Q: The target is a polyketide cyclase from Halomonas, possibly just one domain of it, with this sequence: MPSFCFDTTWHIEAPIAVVFDVLTDSLHWPEWWPGLVEVQPLEAGNESGIGRTQRFVWKSRLGYYLRFDIRITRVCEPCLIEGRASGDVAGVGSWRLDGNERITRVRYRWHVRTVRPWMGVLARVARPLVTWNHHAMMREGRVGLVRHLGLSTGHSGCGAGREPSRER

The starting design is an 83-residue minibinder: GLSEEEKESMRRTIVLYKALIKVLKVFFKNIKKDIRELPKSGKGILTEEEAAEELYELDNIHEEIKTQLEMEIEAFEEALANN

Co-folded model of the target and the binder:
Amino acid sequence: MPSFCFDTTWHIEAPIAVVFDVLTDSLHWPEWWPGLVEVQPLEAGNESGIGRTQRFVWKSRLGYYLRFDIRITRVCEPCLIEGRASGDVAGVGSWRLDGNERITRVRYRWHVRTVRPWMGVLARVARPLVTWNHHAMMREGRVGLVRHLGLSTGHSGCGAGREPSRER
Amino acid sequence: GLSEEEKESMRRTIVLYKALIKVLKVFFKNIKKDIRELPKSGKGILTEEEAAEELYELDNIHEEIKTQLEMEIEAFEEALANN
């Protein structure tokens, strides 16, 4: 089955602890992340969050739904959250954070293979479109997070005005 | 040379790829239309500049997929013609 490895970097003008807390609080991601339809709790984790399992339902910009569970496997507060994916895809996702008191760099890695046969066909004939969809959803997530935290968009040397929120 | 089963498989693949090129043309036309309309919606989903960037990316993606399918069709057609 085809696999994908995506890397995304965000620069968020907020303290690392604030960003880490929002990214850990995945039950509330649908409030700010376009395209994330629902997060369902399946299993509680330990005091460190290890073993926490939640089901994610995404609606892609291509119109199909993606359903998978994430089981948290590593947490190093405030720098790392890592989980194993199973369901429509299988693999690993990780958030790595570093930064100073003004800005946090978020590095997200998503390394998965498709499990559903039709997804394998899509990946073979339209891989660039699947790649575009992933990056579009991550861009919308960044914009949603910035708005959720009450931050200005586009003011860090861009000269641009306020950016609207994006879906998916 | 090629077996009759291999030739038939190539013929079916050619038909499929030609159909995909047609379907992708309509699909890309429709998604680009939706993206062009988003800045005008007043909901703040995309700026005009962001929409232009997505349209540019989608044009490149469409050409890449179309070109790859056309190259594979040509290769199969050459194999069938030479066997």

A: Every structure and outcome here is computed, so statements about binding describe a predicted interface and have not been tested by experiment.

Q: The first candidate swaps Ile45Val in the binder's loop and Glu64Gln in its second helix. How does it fare?

A: It ranks better and becomes the running best. Ile45 has no steady partner, whereas Val45 rests against the target's Glu140. Gln64 drops a negative charge and keeps glutamate's contact with target Pro128, while binder Leu69 gains one with target Val125. The binder may sit more snugly, but neither swap can be credited alone.

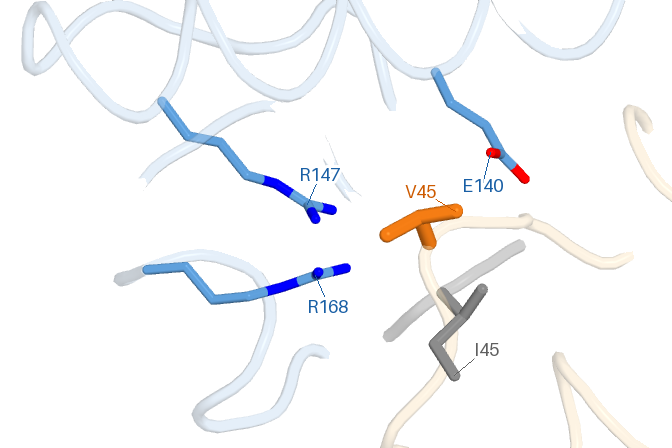
Ile45Val near target Glu140 and Arg147, with the old binder laid onto the new pose, the old side chain gray, the new one orange and target residues blue. The close-ups each come from a single predicted structure, whose polar contacts are dashed; the text goes by what most predictions agree on, which may be fewer bonds.

Q: What about Tyr17Phe and Phe27Trp, both in the first helix?

A: The modelled interface deteriorates sharply, and both are dropped. Tyr17 grazes the target's Val125 and Phe27 lies against its Leu62 and Leu129, but after the swaps the binder cannot be placed reliably. Tryptophan may be too bulky beside those leucines, though the loss of tyrosine's hydroxyl could also matter.

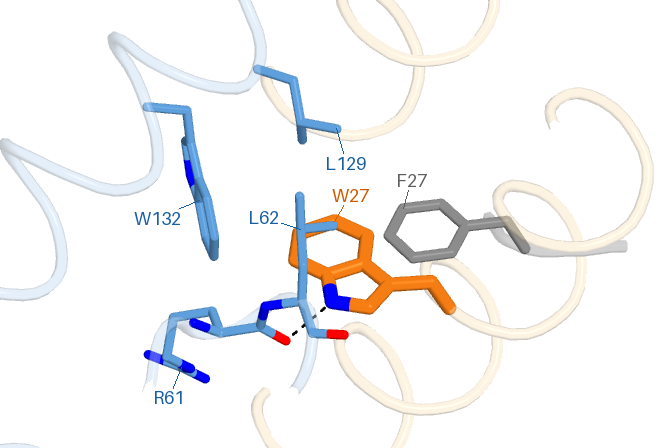
Phe27Trp with target Leu62, Leu129 and Trp132.

Q: Suppose the loop takes Val45Ile and Thr47Ser.

A: That ranks worse, so the running best stands. Val45 sits against target Glu140, while isoleucine only brushes Glu140 and Val143. Serine lacks threonine's methyl group and loses its contact with target His155. Binder Gln64 also slips off target Pro128. Either swap could be behind the looser fit.

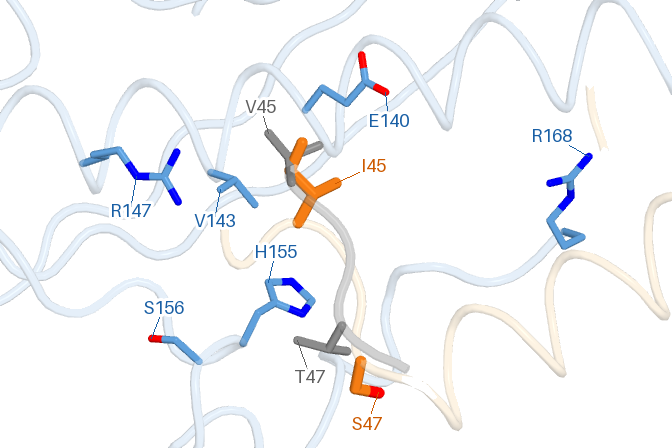
Val45Ile and Thr47Ser with target Glu140, Val143 and His155.

Q: And Ile31Leu in the first helix, with Gln68Val in the second?

A: The pair is expected to hurt and is discarded. Leucine meets the target's Trp132 as isoleucine does, and position 68 has no lasting contact either way, so the contacts don't explain the result. Valine's low preference for helices is one possible cause.

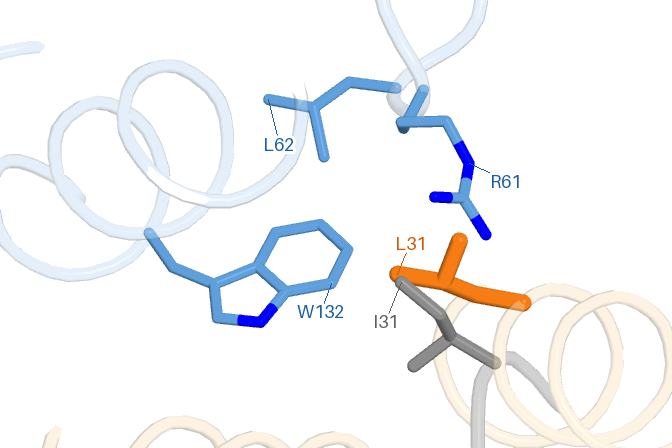
Ile31Leu with target Arg61, Leu62 and Trp132.

Q: What does Phe27Leu do by itself?

A: It is expected to give a stronger binder and joins the running best. Surprisingly, contact decreases: phenylalanine presses on target Leu62 and Leu129, leucine only skims them, and binder Gln64 eases away from target Pro128. A smaller hydrophobic side chain may let the surrounding surfaces settle together more comfortably.

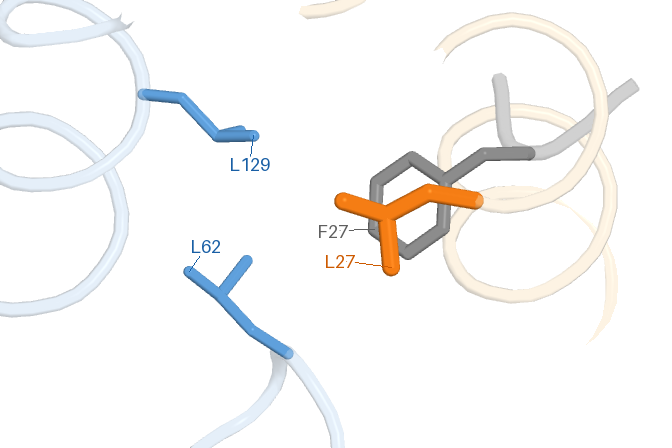
Phe27Leu with target Leu62 and Leu129.

Q: How about Gly44Lys in the loop and Gln64Phe in the second helix?

A: This candidate ranks far worse and is set aside. Gly44's backbone makes a hydrogen bond to target Arg147, which lysine hardly reaches. Lysine restricts the backbone more and brings positive charge near an arginine, either of which might disturb the loop. Phe64 leans on target Pro128 more than glutamine does, but binder Ile65 loses that same proline.

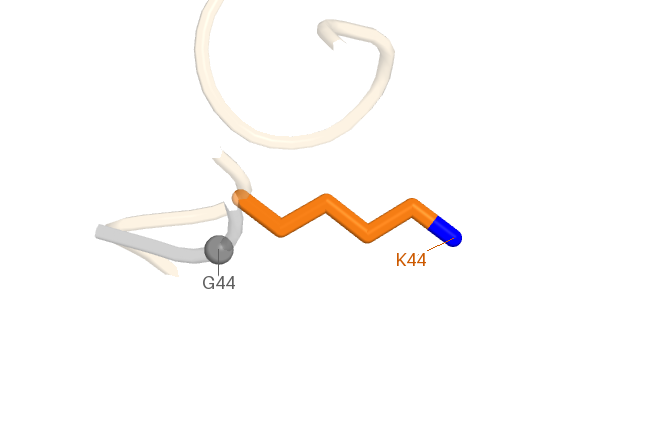
Gly44Lys, with the old binder laid onto the new pose.

Q: What happens with a tryptophan in each helix, Ile31Trp and Gln64Trp?

A: The modelled interface deteriorates badly, and neither stays. In the running best, Ile31 nestles against target Leu62 and Trp132, and Gln64 lightly touches target Pro128. With the tryptophans, no dependable binding position emerges. Crowding is plausible, although it could arise at either site.

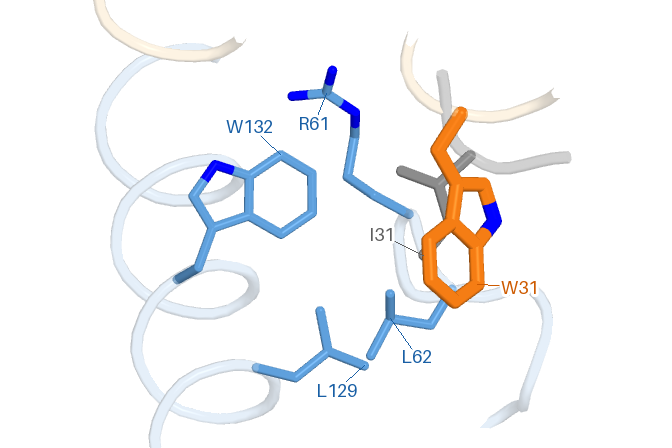
Ile31Trp with target Leu62, Leu129 and Trp132.

Q: Take Leu38Ile in the first helix and Lys43Val in the loop.

A: The ranking is essentially unchanged, and the running best stays. Ile38 makes less contact than leucine with the target's Arg61. Val43 keeps lysine's hydrogen bond to target Arg147, which makes sense because that bond comes from the binder's backbone and needs no particular side chain.

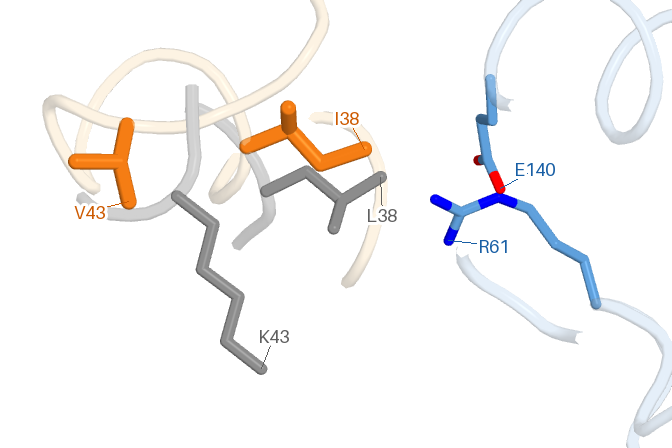
Leu38Ile and Lys43Val with target Arg61 and Glu140.

Q: Does Glu57Gln, in the second helix, make a difference?

A: It ranks about level and is not adopted. Glutamate lies against target Trp132, while the similarly sized but neutral glutamine only grazes it. Neither the charge nor close contact seems essential at this position.

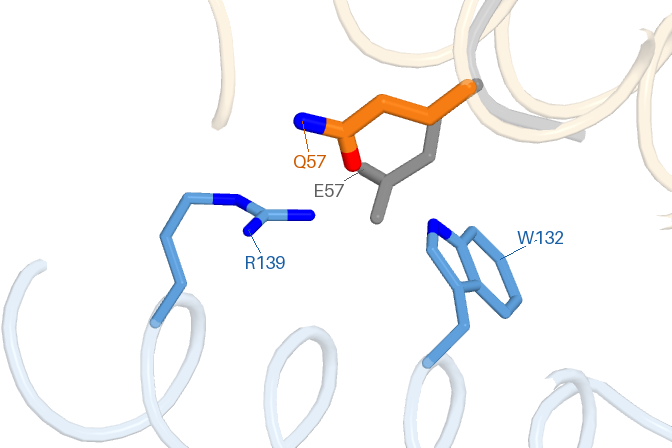
Glu57Gln with target Trp132 and Arg139.

Q: And Ile35Asn in the first helix, together with Glu57Thr?

A: They are expected to make a much weaker binder, so both go. Ile35 covers part of target Trp132, whereas asparagine instead makes a hydrogen bond to target Arg61. Thr57 scarcely reaches the tryptophan, and binder Gln64 regains target Pro128. Since glutamine at 57 loosens its contact without penalty, losing hydrophobic cover at 35 is the likelier cause, though it is not isolated.

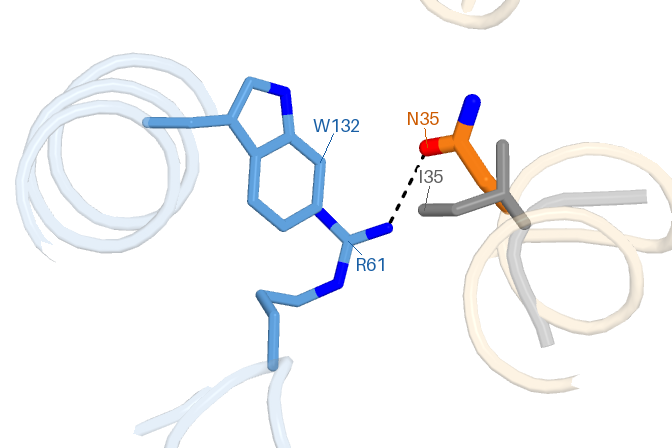
Ile35Asn with target Arg61 and Trp132.

Q: What if Val45Ile is paired with Glu57Ile?

A: The modelled interface improves, and both swaps enter the running best. Ile45 keeps valine's contact with target Glu140 and adds target Pro34. Ile57 touches target Trp132 more lightly than glutamate does, though it is less polar beside that ring. Ile45 also appears in the worse-ranking candidate with Thr47Ser, so its value may depend on what accompanies it.

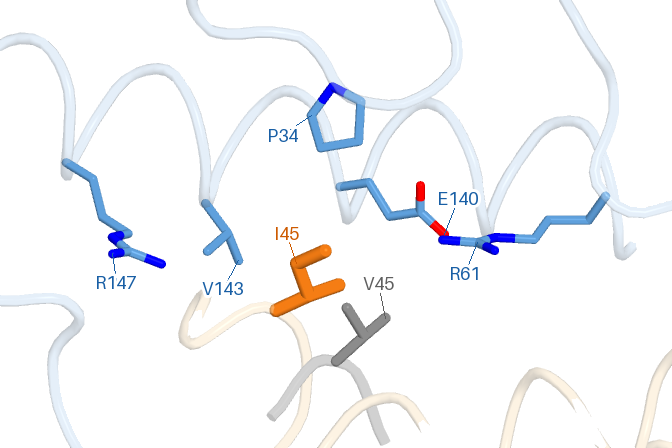
Val45Ile with target Pro34, Glu140 and Val143.

Q: How do Ile57Phe and Ile61Glu fare, one turn apart in the second helix?

A: They rank far worse and are rejected. Ile57 only skirts target Trp132, but Ile61 fits against target Pro128, Leu129 and Trp132 together. After the swaps, the binder's placement becomes uncertain. Burying a charge in that hydrophobic patch is probably costly, and the larger ring at 57 may contribute.

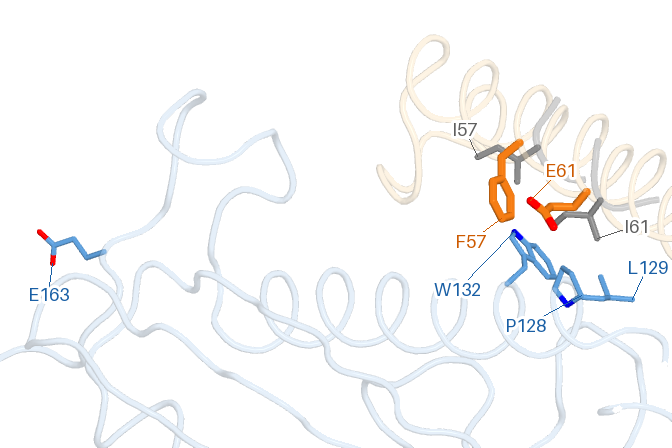
Ile61Glu and Ile57Phe with target Pro128, Leu129 and Trp132.

Q: What about Ile31Pro, with Glu53Asp in the second helix?

A: These are expected to hurt a great deal and are not kept. Pro31 retains target Trp132 but loses Leu62, which binder Leu27 also releases. Position 53 has no steady partner before or after. Proline lacks the backbone hydrogen a helix needs, so it may distort the first helix. A new salt bridge from binder Asp34 to target Arg61 does not compensate.

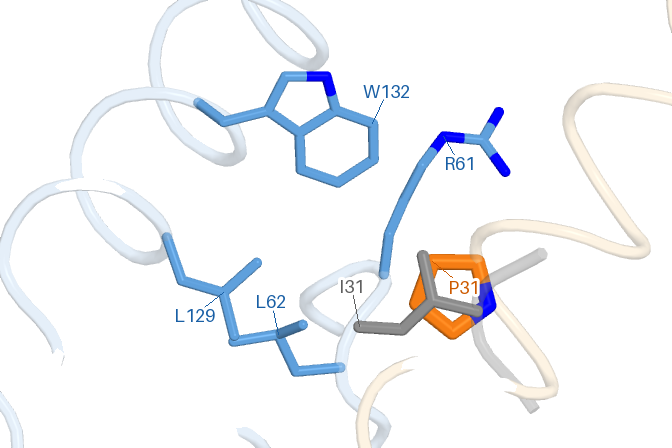
Ile31Pro with target Arg61, Leu62 and Trp132.

Q: Consider Leu20Glu in the first helix, with Ile61Val.

A: The candidate ranks much worse, leaving the running best in place. Leu20 brushes target Val125 and Ile61 spans target Pro128, Leu129 and Trp132, but the altered binder finds no convincing position. Valine may underfill that patch, or glutamate may be unwelcome on a hydrophobic face.

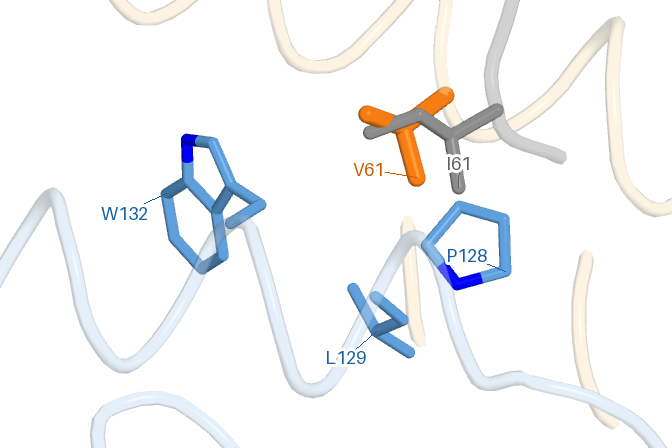
Ile61Val with target Pro128, Leu129 and Trp132.

Q: And Pro39Ala in the first helix, with Glu77Lys in the second?

A: The ranking holds about steady, and neither is carried forward. Neither position keeps contact with the target, before or after, which probably explains why even a charge reversal passes unnoticed.

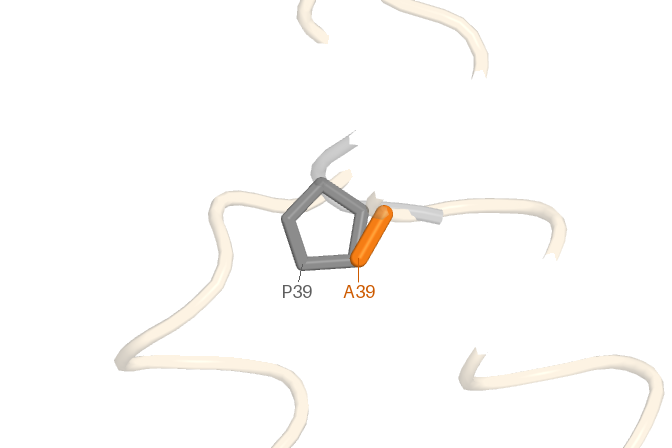
Pro39Ala on the binder.

Q: What comes of Leu27Phe, with Glu50Lys in the second helix?

A: A much weaker binder is expected, so both are dropped. Leu27 here rests on target Leu62, and phenylalanine adds Leu129. Position 50 has no steady contact with either charge. The result agrees with the earlier preference for leucine at 27, but the charge reversal could share the blame.

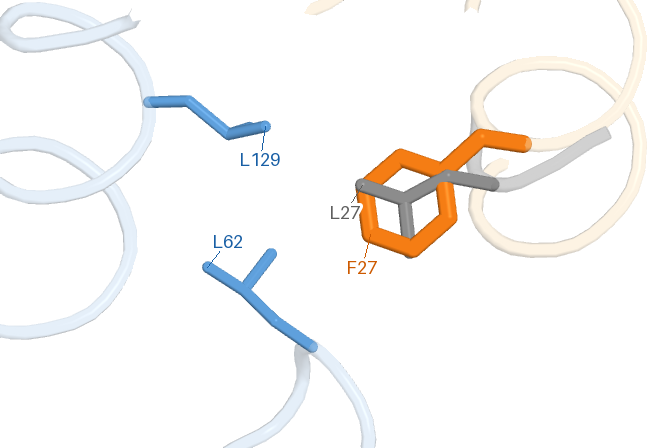
Leu27Phe with target Leu62 and Leu129.

Q: How about Ile31Leu, with Ile65Phe in the second helix?

A: The modelled interface deteriorates severely, and the running best is retained. Ile31 meets target Leu62 and Trp132, and Ile65 meets target Ala126 and Pro128. With both replaced, no reliable arrangement is predicted. Leu31 still allows one when paired with Gln68Val, which suggests, without proving, that phenylalanine is too large at 65.

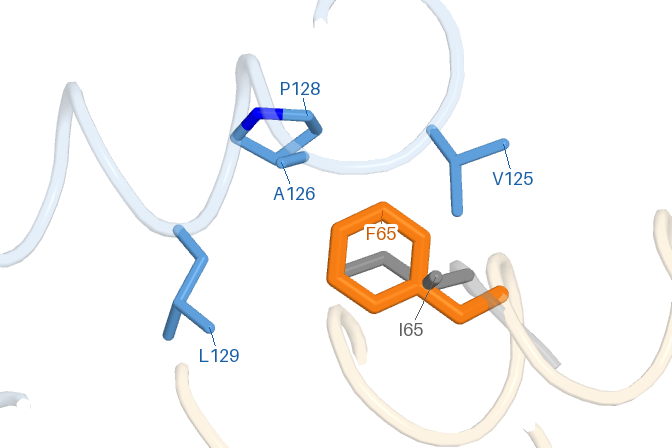
Ile65Phe with target Val125, Ala126, Pro128 and Leu129.

Q: And Glu50Ile alone?

A: It is expected to hurt and is left out. Neither side chain has a steady target contact, yet the backbone hydrogen bond to target Arg147 shifts from binder Lys43 to Gly44. The effect may be indirect, with glutamate helping to position the nearby loop.

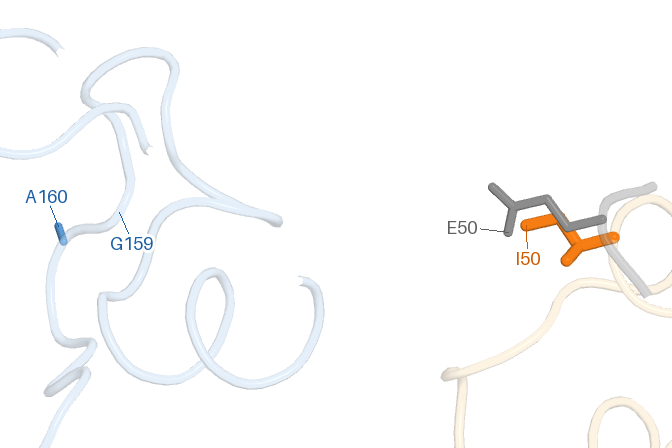
Glu50Ile with target Gly159 and Ala160.

Q: Which design is best overall?

A: The one reached with Val45Ile and Glu57Ile. It ranks far better than the start, and its interface is confidently predicted. Position 45 is back to isoleucine, so the net swaps are Phe27Leu, Glu57Ile and Glu64Gln.

Its sequence is: GLSEEEKESMRRTIVLYKALIKVLKVLFKNIKKDIRELPKSGKGILTEEEAAEELYILDNIHEQIKTQLEMEIEAFEEALANN

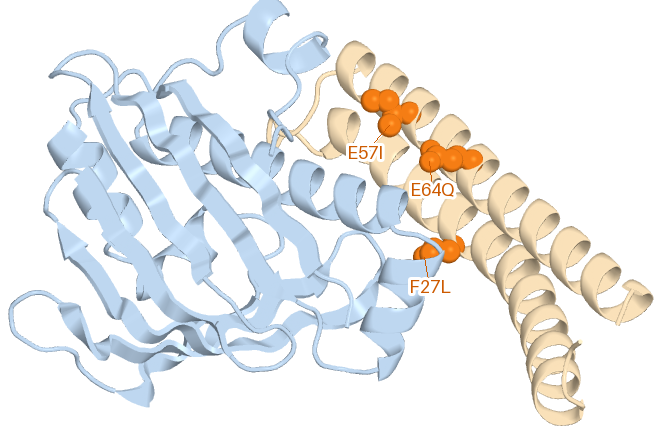
The whole final complex, with the target pale blue, the binder pale orange and side chains that differ from the start as orange spheres.

Q: What does this target want from a binder?

A: The predictions favor medium-sized hydrophobic side chains around the target's Trp132, supplied by binder Ile31, Ile35, Leu58 and Ile61. Binder Leu27 and Phe28 meet target Leu62 and Leu129 respectively, while binder Tyr17, Ile65 and Leu69 cover the patch formed by target Val125, Ala126 and Pro128. Leucine over phenylalanine at 27 is the only gain traced to a single swap.

Polar contacts complete the modelled interface. Binder Glu54 forms a salt bridge with target Arg139 and a hydrogen bond with Trp132. The binder's loop offers its backbone to target Arg147 and sets Ile45 against target Pro34 and Glu140. Keeping Gly44, Thr47 and Glu50 is favored, while position 57 accepts glutamate, glutamine or isoleucine.

The predictions argue against aromatic rings at binder positions 27, 31, 64 and 65, polar residues at 20, 35 and 61, a shorter side chain at 61, and proline at 31. Most of those warnings come from paired swaps, so the individual causes remain uncertain.